# Editing a minibinder against PTS glucose transporter subunit IIA

The target is subunit IIA of the PTS glucose transporter from Lacrimispora, part of a bacterial system that couples sugar uptake to phosphorylation. Its site spans several strands and the loops and short helices around them.

Target sequence: MGLFDKLAKKFSNTTTVYVPIPGEVISLKDIADGVFSEGILGQGVGIKPKDGLVYAPFDGKVVQIADTKHAICIQNSAGVQLMIHVGLDTVNMQGNGFEQQVQLGDTVTGGQQIMTFSMDEIKKAGYPTTAVVVILNSNEYSSIEIIGDGEVTKADKLIQVS

Starting binder, 82 residues: SPNWTPEERRRRRYARLLAAHPGEIENGLEMVRNLNSDDPEEREQAKELFSKLPAELKALIVREYLFGEFPEEIKEELEEYS

Predicted starting complex, target first:
Amino acid sequence: MGLFDKLAKKFSNTTTVYVPIPGEVISLKDIADGVFSEGILGQGVGIKPKDGLVYAPFDGKVVQIADTKHAICIQNSAGVQLMIHVGLDTVNMQGNGFEQQVQLGDTVTGGQQIMTFSMDEIKKAGYPTTAVVVILNSNEYSSIEIIGDGEVTKADKLIQVS
Amino acid sequence: SPNWTPEERRRRRYARLLAAHPGEIENGLEMVRNLNSDDPEEREQAKELFSKLPAELKALIVREYLFGEFPEEIKEELEEYS
């Protein structure tokens, strides 16, 4: 690697998405819901949650929150918009089983807890607990690499965006 | 305009899609509602019909469904355009 290449790497604008929900990583296609699994909202993964805790994936700002509190979007300084959607069809729970610790416009630090959800309430309502983690503006980036695999915790890297 | 808020940018993108796809947003919203039908055949039909929509329109409709972001004013304009 030459001197010029080392300097270019130093100035690269790479975002690391850390695991927002501890659990088992599955491919987006394996969600098999026909909507998220087709990637229409962007590239990402599914996660089968281990518990009911959601963490900020990086330093950023809360730019969207669903009225029913089941989905949240965090945007970092590089403009990466990461959506975390808990469960499938859980908008129909009308907020039951979900609690947010942050508000629209809040600044968050990577690893900060931002939401809780009840796995029991989601299951009682008849929905899968599978979470969806996608980059809403995937088309703005030249490289989106899925790094997370298998069982992951909030300290693990999940996606690299550049 | 370069100083618009994210909400204003979304509204303008929505208005452009409305103008480009008259009548398809109304159909798309009905299809999204039918994704939660008690009838499994209606759910499958809704998924199939939805998959045929233009990609930008699908993304807009799914985002509205998930986040409830369509202002009532814009929903009223949708009804007026139909």
């Amino acid at each position: 690697m030459g001197l010029f290449d080392k300097l270019a790497k130093k100035f690269s604008n790479t975002t690391t998405v850390y695991v927002p929900i501890p659990g088992e990583v599955i491919s987006l296609k394996d969600i098999a819901d026909g909507v998220f699994s087709e990637g229409i909202l962007g590239q990402g993964v599914g996660i089968k949650p281990k518990d009911g805790l959601v963490y900020a994936p990086f330093d950023g700002k809360v730019v969207q929150i669903a009225d029913t509190k089941h989905a949240i979007c965090i945007q970092n300084s590089a403009g990466v918009q990461l959506m975390i959607h808990v469960g499938l069809d859980t908008v129909n729970m009308q907020g039951n089983g979900f609690e947010q610790q942050v508000q629209l416009g809040d600044t968050v630090t990577g690893g900060q807890q931002i939401m809780t959800f009840s796995m029991d309430e989601i299951k009682k309502a008849g929905y899968p607990t599978t979470a969806v983690v996608v980059i809403l503006n995937s088309n703005e980036y030249s490289s989106i690499e899925i790094i997370g695999d298998g069982e992951v915790t909030k300290a693990d890297k999940l996606i690299q965006v550049s | 305009s370069p100083n618009w808020t994210p909400e204003e940018r979304r509204r303008r993108r929505y208005a452009r899609l409305l103008a480009a796809h008259p009548g398809e947003i109304e159909n798309g919203l009905e299809m999204v509602r039918n994704l939660n039908s008690d009838d499994p055949e209606e759910r499958e039909q809704a998924k199939e019909l939805f998959s045929k929509l233009p990609a930008e329109l699908k993304a807009l409709i799914v985002r509205e469904y998930l986040f409830g972001e369509f202002p009532e004013e814009i929903k009223e304009e949708l009804e007026e355009y139909s």

Every structure and every change in binding described here is a prediction, not a measurement. Each design is compared with the baseline, the best design up to that point.

## Leucine 66 to isoleucine, lysine 75 to leucine

Q: The starting binder has no reliable pose from which to read contacts. What comes of editing Leu66 in helix 4 and Lys75 in helix 5?

A: Predicted affinity is higher, and this becomes the baseline. Ile66 packs against the target's Phe36 and His85, while Leu75 makes no consistent contact. Isoleucine may suit those rings, though neither edit is tested alone.

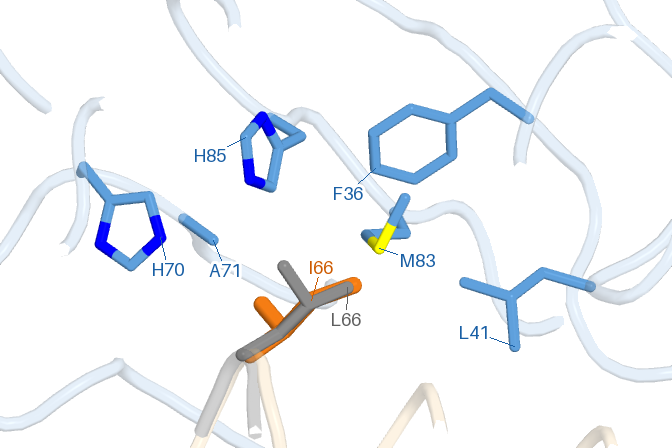
Leucine 66 to isoleucine near the target's Phe36 and His85, with the old side chain gray, the new one orange and target residues blue. Dashes in these pictures mark polar contacts in a single prediction; the description keeps to bonds found in a majority of the models.

## Glutamate 7 to arginine, isoleucine 66 to threonine, phenylalanine 67 to tyrosine

Q: Glu7 grazes the target's Gln75, and Ile66 meets its Phe36 and His85. Phe67, in helix 4, nestles among target residues Gln64, Ile65, Ala66, Ala71, Ile72 and Met83. What if all three change?

A: The design ranks far lower and has no dependable pose. Two new hydroxyls on a largely nonpolar contact are a plausible cause.

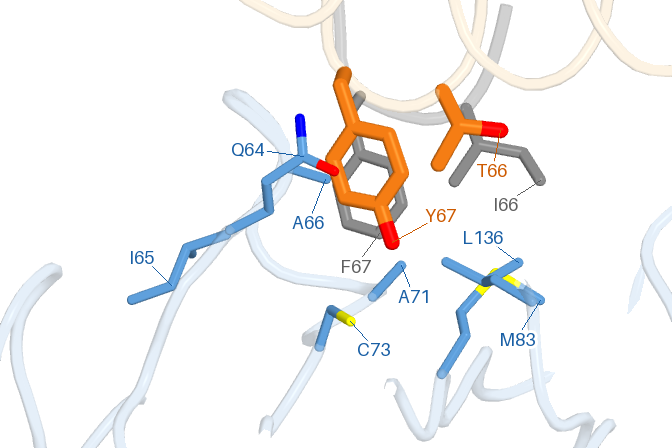
Phenylalanine 67 to tyrosine and isoleucine 66 to threonine, near the target's Ile65, Ala71 and Met83.

## Alanine 59 to leucine, valine 62 to glycine

Q: In helix 4, Ala59 brushes the target's Ile40 and Leu41, and Val62 rests on its Val35 and Leu41. How does enlarging one and shrinking the other fare?

A: The pair is expected to reduce affinity, and the pose becomes uncertain. Glycine may cost packing and helix stability, or leucine may crowd the interface.

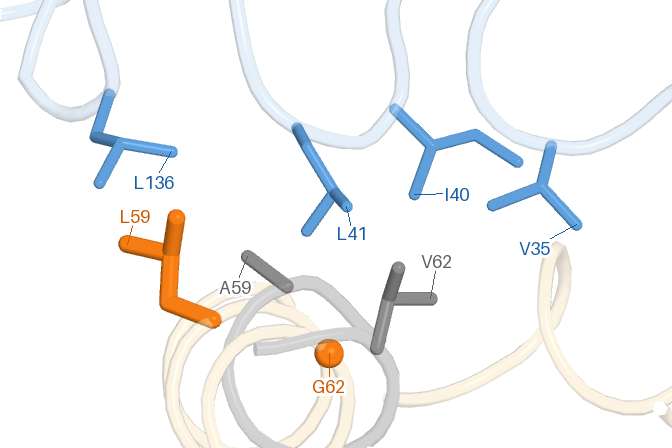
Valine 62 to glycine and alanine 59 to leucine, beside the target's Val35, Ile40 and Leu41.

## Alanine 59 to phenylalanine, tyrosine 65 to methionine, phenylalanine 67 to tryptophan

Q: Ala59 skims the target's Ile40 and Leu41, Tyr65 leans on its Val91, and Phe67 occupies the pocket by its Met83. What does rearranging the aromatics do?

A: Predicted affinity is much lower, with no clear placement. The larger side chains at 59 and 67 may not fit.

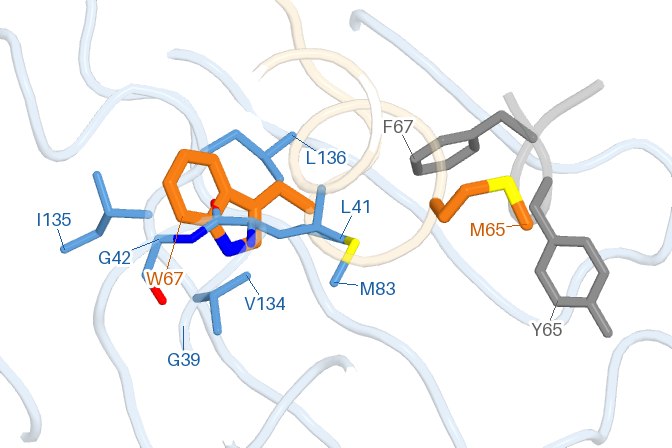
Phenylalanine 67 to tryptophan and tyrosine 65 to methionine, laid onto the earlier pose near the target's Leu41, Met83 and Leu136.

## Asparagine 36 to aspartate, phenylalanine 67 to tryptophan, glutamate 69 to arginine

Q: Asn36 in helix 2 lightly touches the target's Asp89, Phe67 sits in its pocket, and loop residue Glu69 hydrogen-bonds to the target's Gln64. How do these edits combine?

A: They are expected to reduce affinity sharply, and no trustworthy pose emerges. Tryptophan is again a suspect, but Asp36 could also repel the target's Asp89.

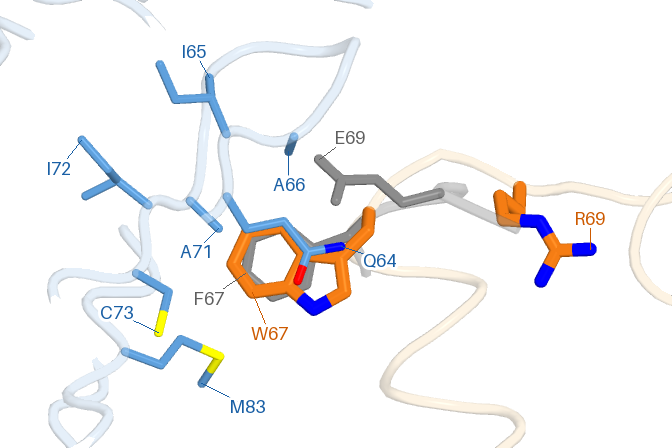
Phenylalanine 67 to tryptophan and glutamate 69 to arginine, near the target's Gln64, Ala71 and Met83.

## Arginine 10 to glutamine, phenylalanine 67 to leucine

Q: Arg10 in helix 1 just reaches the target's Gln81, while Phe67 fills its pocket. What follows from losing a charge and a ring?

A: The design ranks lower, its pose unresolved. Leucine may fill the pocket less well, although the Arg10 edit could contribute.

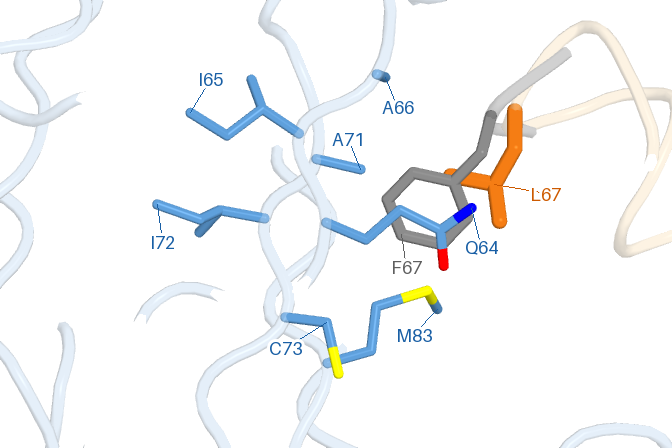
Phenylalanine 67 to leucine among the target's Ile65, Ala71, Ile72 and Met83.

## Phenylalanine 67 to valine

Q: What happens when only Phe67 changes, in its pocket between the target's Ile65, Ala71 and Met83?

A: Predicted affinity is far lower, and the binder cannot be placed reliably. Valine is probably too short to replace the ring, and its branching is less favorable in a helix.

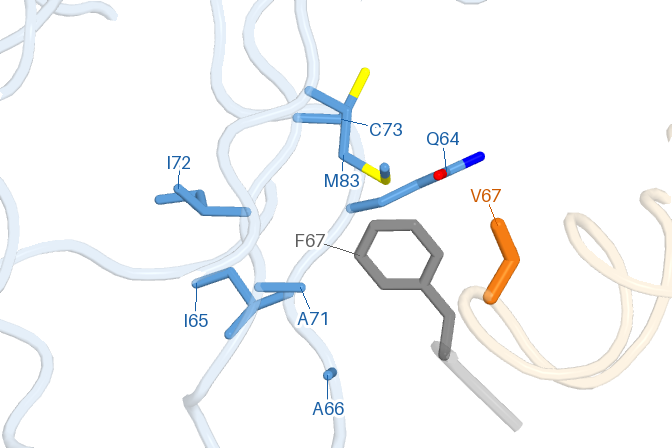
Phenylalanine 67 to valine among the target's Ile65, Ala71, Ile72 and Met83.

## Glutamate 69 to histidine

Q: Glu69 hydrogen-bonds to the target's Gln64. How does histidine compare?

A: It is expected to enhance affinity and joins the baseline. His69 packs against the target's Gln64, makes a backbone hydrogen bond with it, and also bonds to the target's Asp67. Removing a negative charge near that aspartate probably helps.

Elsewhere, Arg10 gains a salt bridge to the target's Glu140, Ile66 reaches its Met83, and Phe67 forms a backbone-to-backbone hydrogen bond with its Asp67.

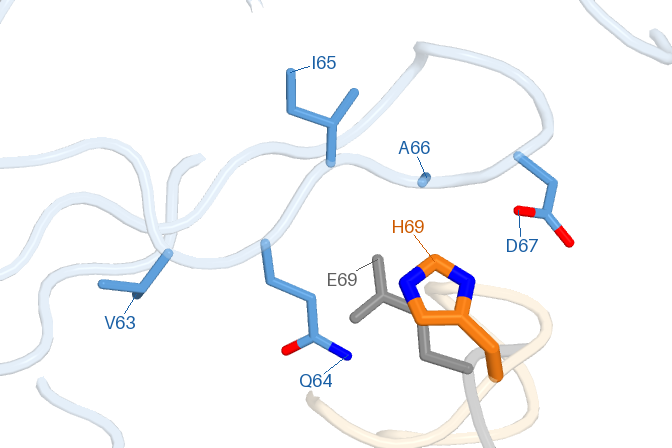
Glutamate 69 to histidine beside the target's Gln64 and Asp67.

## Valine 62 to alanine

Q: Val62 lies against the target's Val35 and Leu41. What does trimming it do?

A: The design ranks lower. Ala62 keeps only the Leu41 contact, so lost nonpolar packing may contribute.

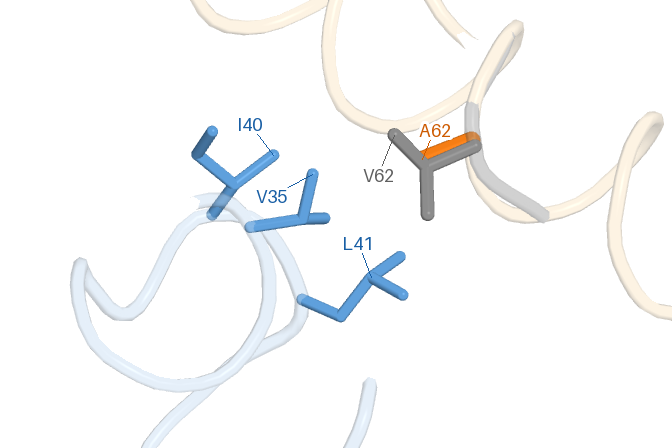
Valine 62 to alanine beside the target's Val35, Ile40 and Leu41.

## Leucine 35 to tyrosine

Q: Leu35 in helix 2 grazes the target's Val35. How does a phenol ring fare there?

A: Predicted affinity is lower. Tyr35 finds no stable partner, and the binder loses Arg10's salt bridge, His69's backbone bond and a hydrogen bond from Asn36 to the target's Asp89. Such scattered losses suggest a shifted pose.

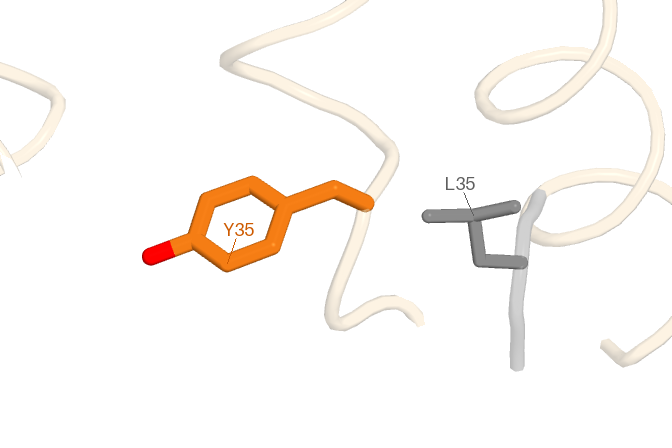
Leucine 35 to tyrosine, with the old binder laid onto the new pose and no target residue near enough to draw.

## Arginine 10 to valine, histidine 69 to asparagine

Q: Arg10 pairs with the target's Glu140, and His69 engages its Gln64 and Asp67. What if both get smaller?

A: These edits are expected to reduce affinity. Asn69 still hydrogen-bonds to the target's Gln64 and Asp67, plus its Ile65 backbone. Val10 only brushes the target's Gln81, and Ile66 leaves its Met83. The missing salt bridge or histidine packing could be responsible.

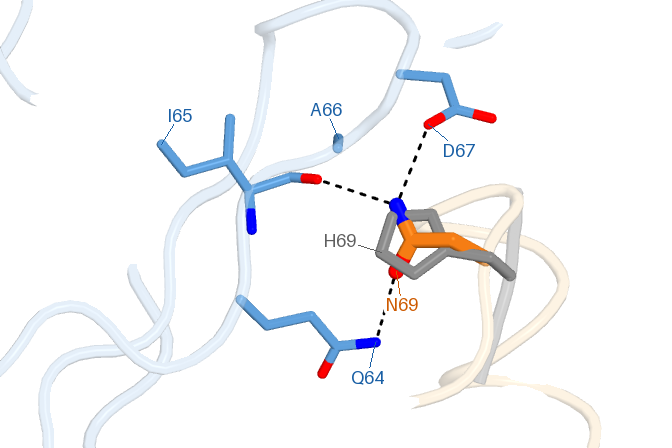
Histidine 69 to asparagine near the target's Gln64, Ile65 and Asp67.

## Arginine 11 to alanine, leucine 35 to tyrosine, glutamate 64 to leucine

Q: Leu35 skims the target's Val35, while the binder's Arg11 and Glu64 have no lasting target contacts. What do these edits do together?

A: The design ranks higher and becomes the baseline. Tyr35 now packs against the target's Gly34 and Val35, while Ala11 and Leu64 remain without steady contacts. Since tyrosine alone ranks lower, its partners seem to matter, perhaps by adjusting the binder's helices.

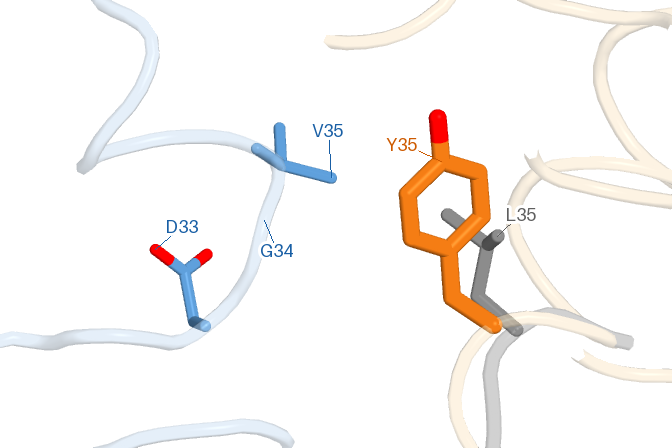
Leucine 35 to tyrosine beside the target's Asp33, Gly34 and Val35.

## Asparagine 36 to threonine

Q: Asn36 hydrogen-bonds to the target's Asp89. What changes with threonine?

A: Predicted affinity is about the same, and the baseline stays. Thr36 makes only glancing contact with that aspartate, suggesting the bond adds little.

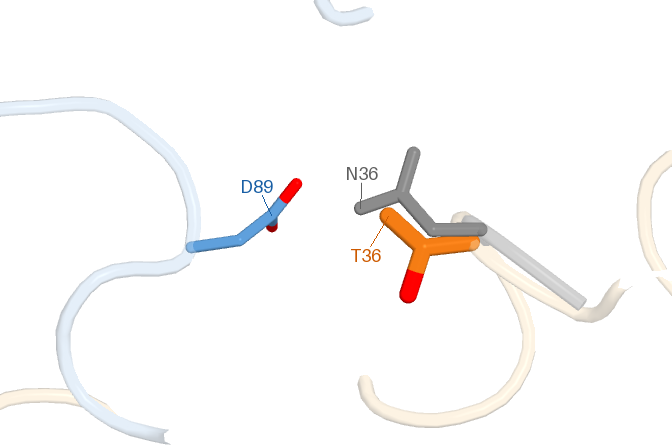
Asparagine 36 to threonine beside the target's Asp89.

## Isoleucine 74 to glutamate

Q: Ile74 in helix 5 has no consistent target contact. What does a charge do here?

A: The design ranks lower, although Glu74 now packs against the target's Leu104. Contacts alone do not explain this; isoleucine may support the binder's own fold.

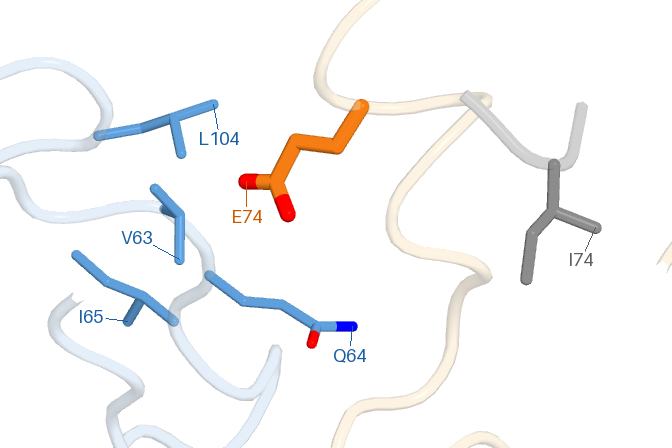
Isoleucine 74 to glutamate, with the old binder laid onto the new pose near the target's Gln64 and Leu104.

## Valine 62 to alanine on the Tyr35 baseline

Q: Val62 still contacts the target's Val35 and Leu41. How does alanine fare in this setting?

A: Predicted affinity is essentially unchanged, so valine stays. Ala62 again keeps only the Leu41 contact, while the binder's Glu56 gains a hydrogen bond to the target's Asn139. That bond, or Tyr35 covering the target's Val35, may compensate.

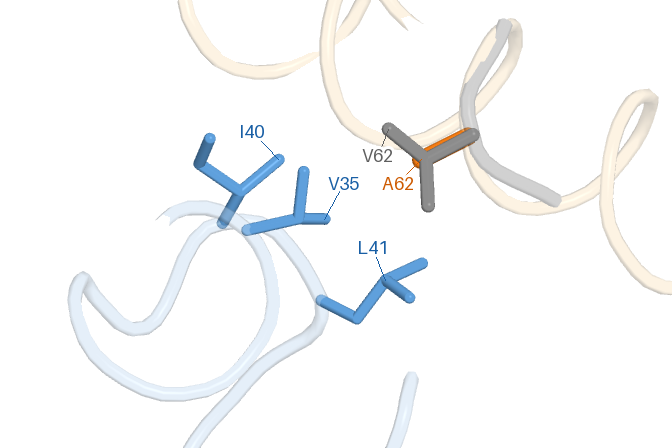
Valine 62 to alanine near the target's Val35, Ile40 and Leu41.

## Alanine 20 to glutamate

Q: Ala20 in helix 1 has no regular contact with the target. What does glutamate bring?

A: The design ranks about level, leaving the baseline in place. Glu20 finds no partner either, consistent with a position outside the interface.

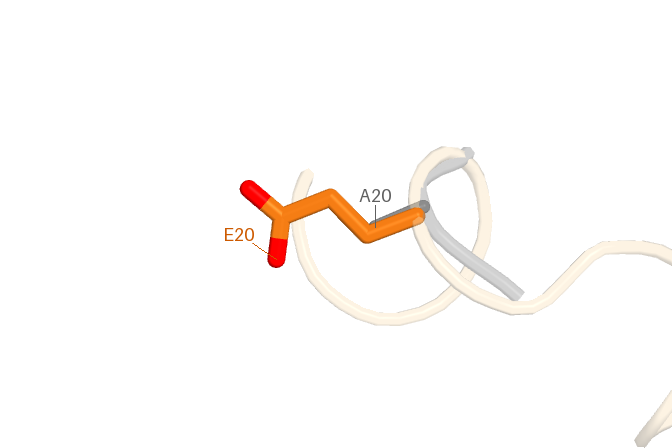
Alanine 20 to glutamate, with no target residue close enough to draw.

## The best design and what this target wants

The best design carries Ala11, Tyr35, Leu64, Ile66, His69 and Leu75. It ranks far higher than the start, with a confidently predicted interface.

Its sequence: SPNWTPEERRARRYARLLAAHPGEIENGLEMVRNYNSDDPEEREQAKELFSKLPAELKALIVRLYIFGHFPEEILEELEEYS

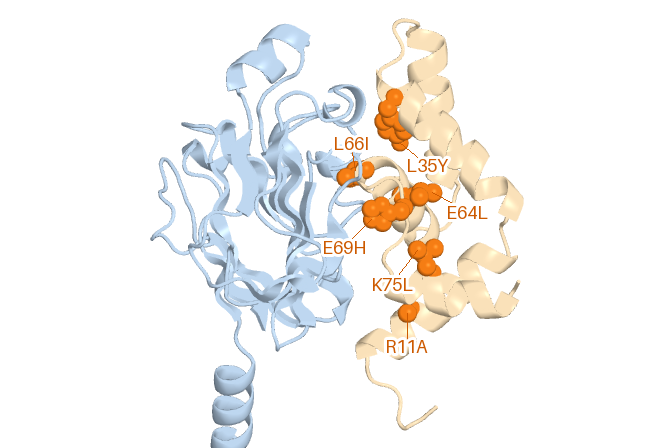
The final complex, with the target pale blue, the binder pale orange and side chains that differ from the start as orange spheres.

The predictions favor a largely nonpolar face on helix 4, centered on Phe67 in the pocket by the target's Ile65, Ala71 and Met83. Branched Ile66 meets the target's Phe36 and His85, and Tyr65 covers its Val91. Position 62 suits a small hydrophobic residue against the target's Leu41, with valine safer than alanine.

Around that core, they favor histidine at 69 for the target's Gln64 and Asp67, and keeping Arg10 opposite its Glu140. Arg63 hydrogen-bonds to the target's Gln64 and Gln81 and packs on its Leu136, and Pro71 rests on its Gln64, though neither is tested. Tyr35 is favored only alongside the edits at 11 and 64, while positions 20 and 36 each tolerate the substitution tried alone.

Above all, the predictions argue against replacing Phe67: every design that does so ranks lower, though only valine is tested alone. They also disfavor glutamate at 74 and, less certainly because other edits come with them, bulk at 59, glycine at 62 and threonine at 66.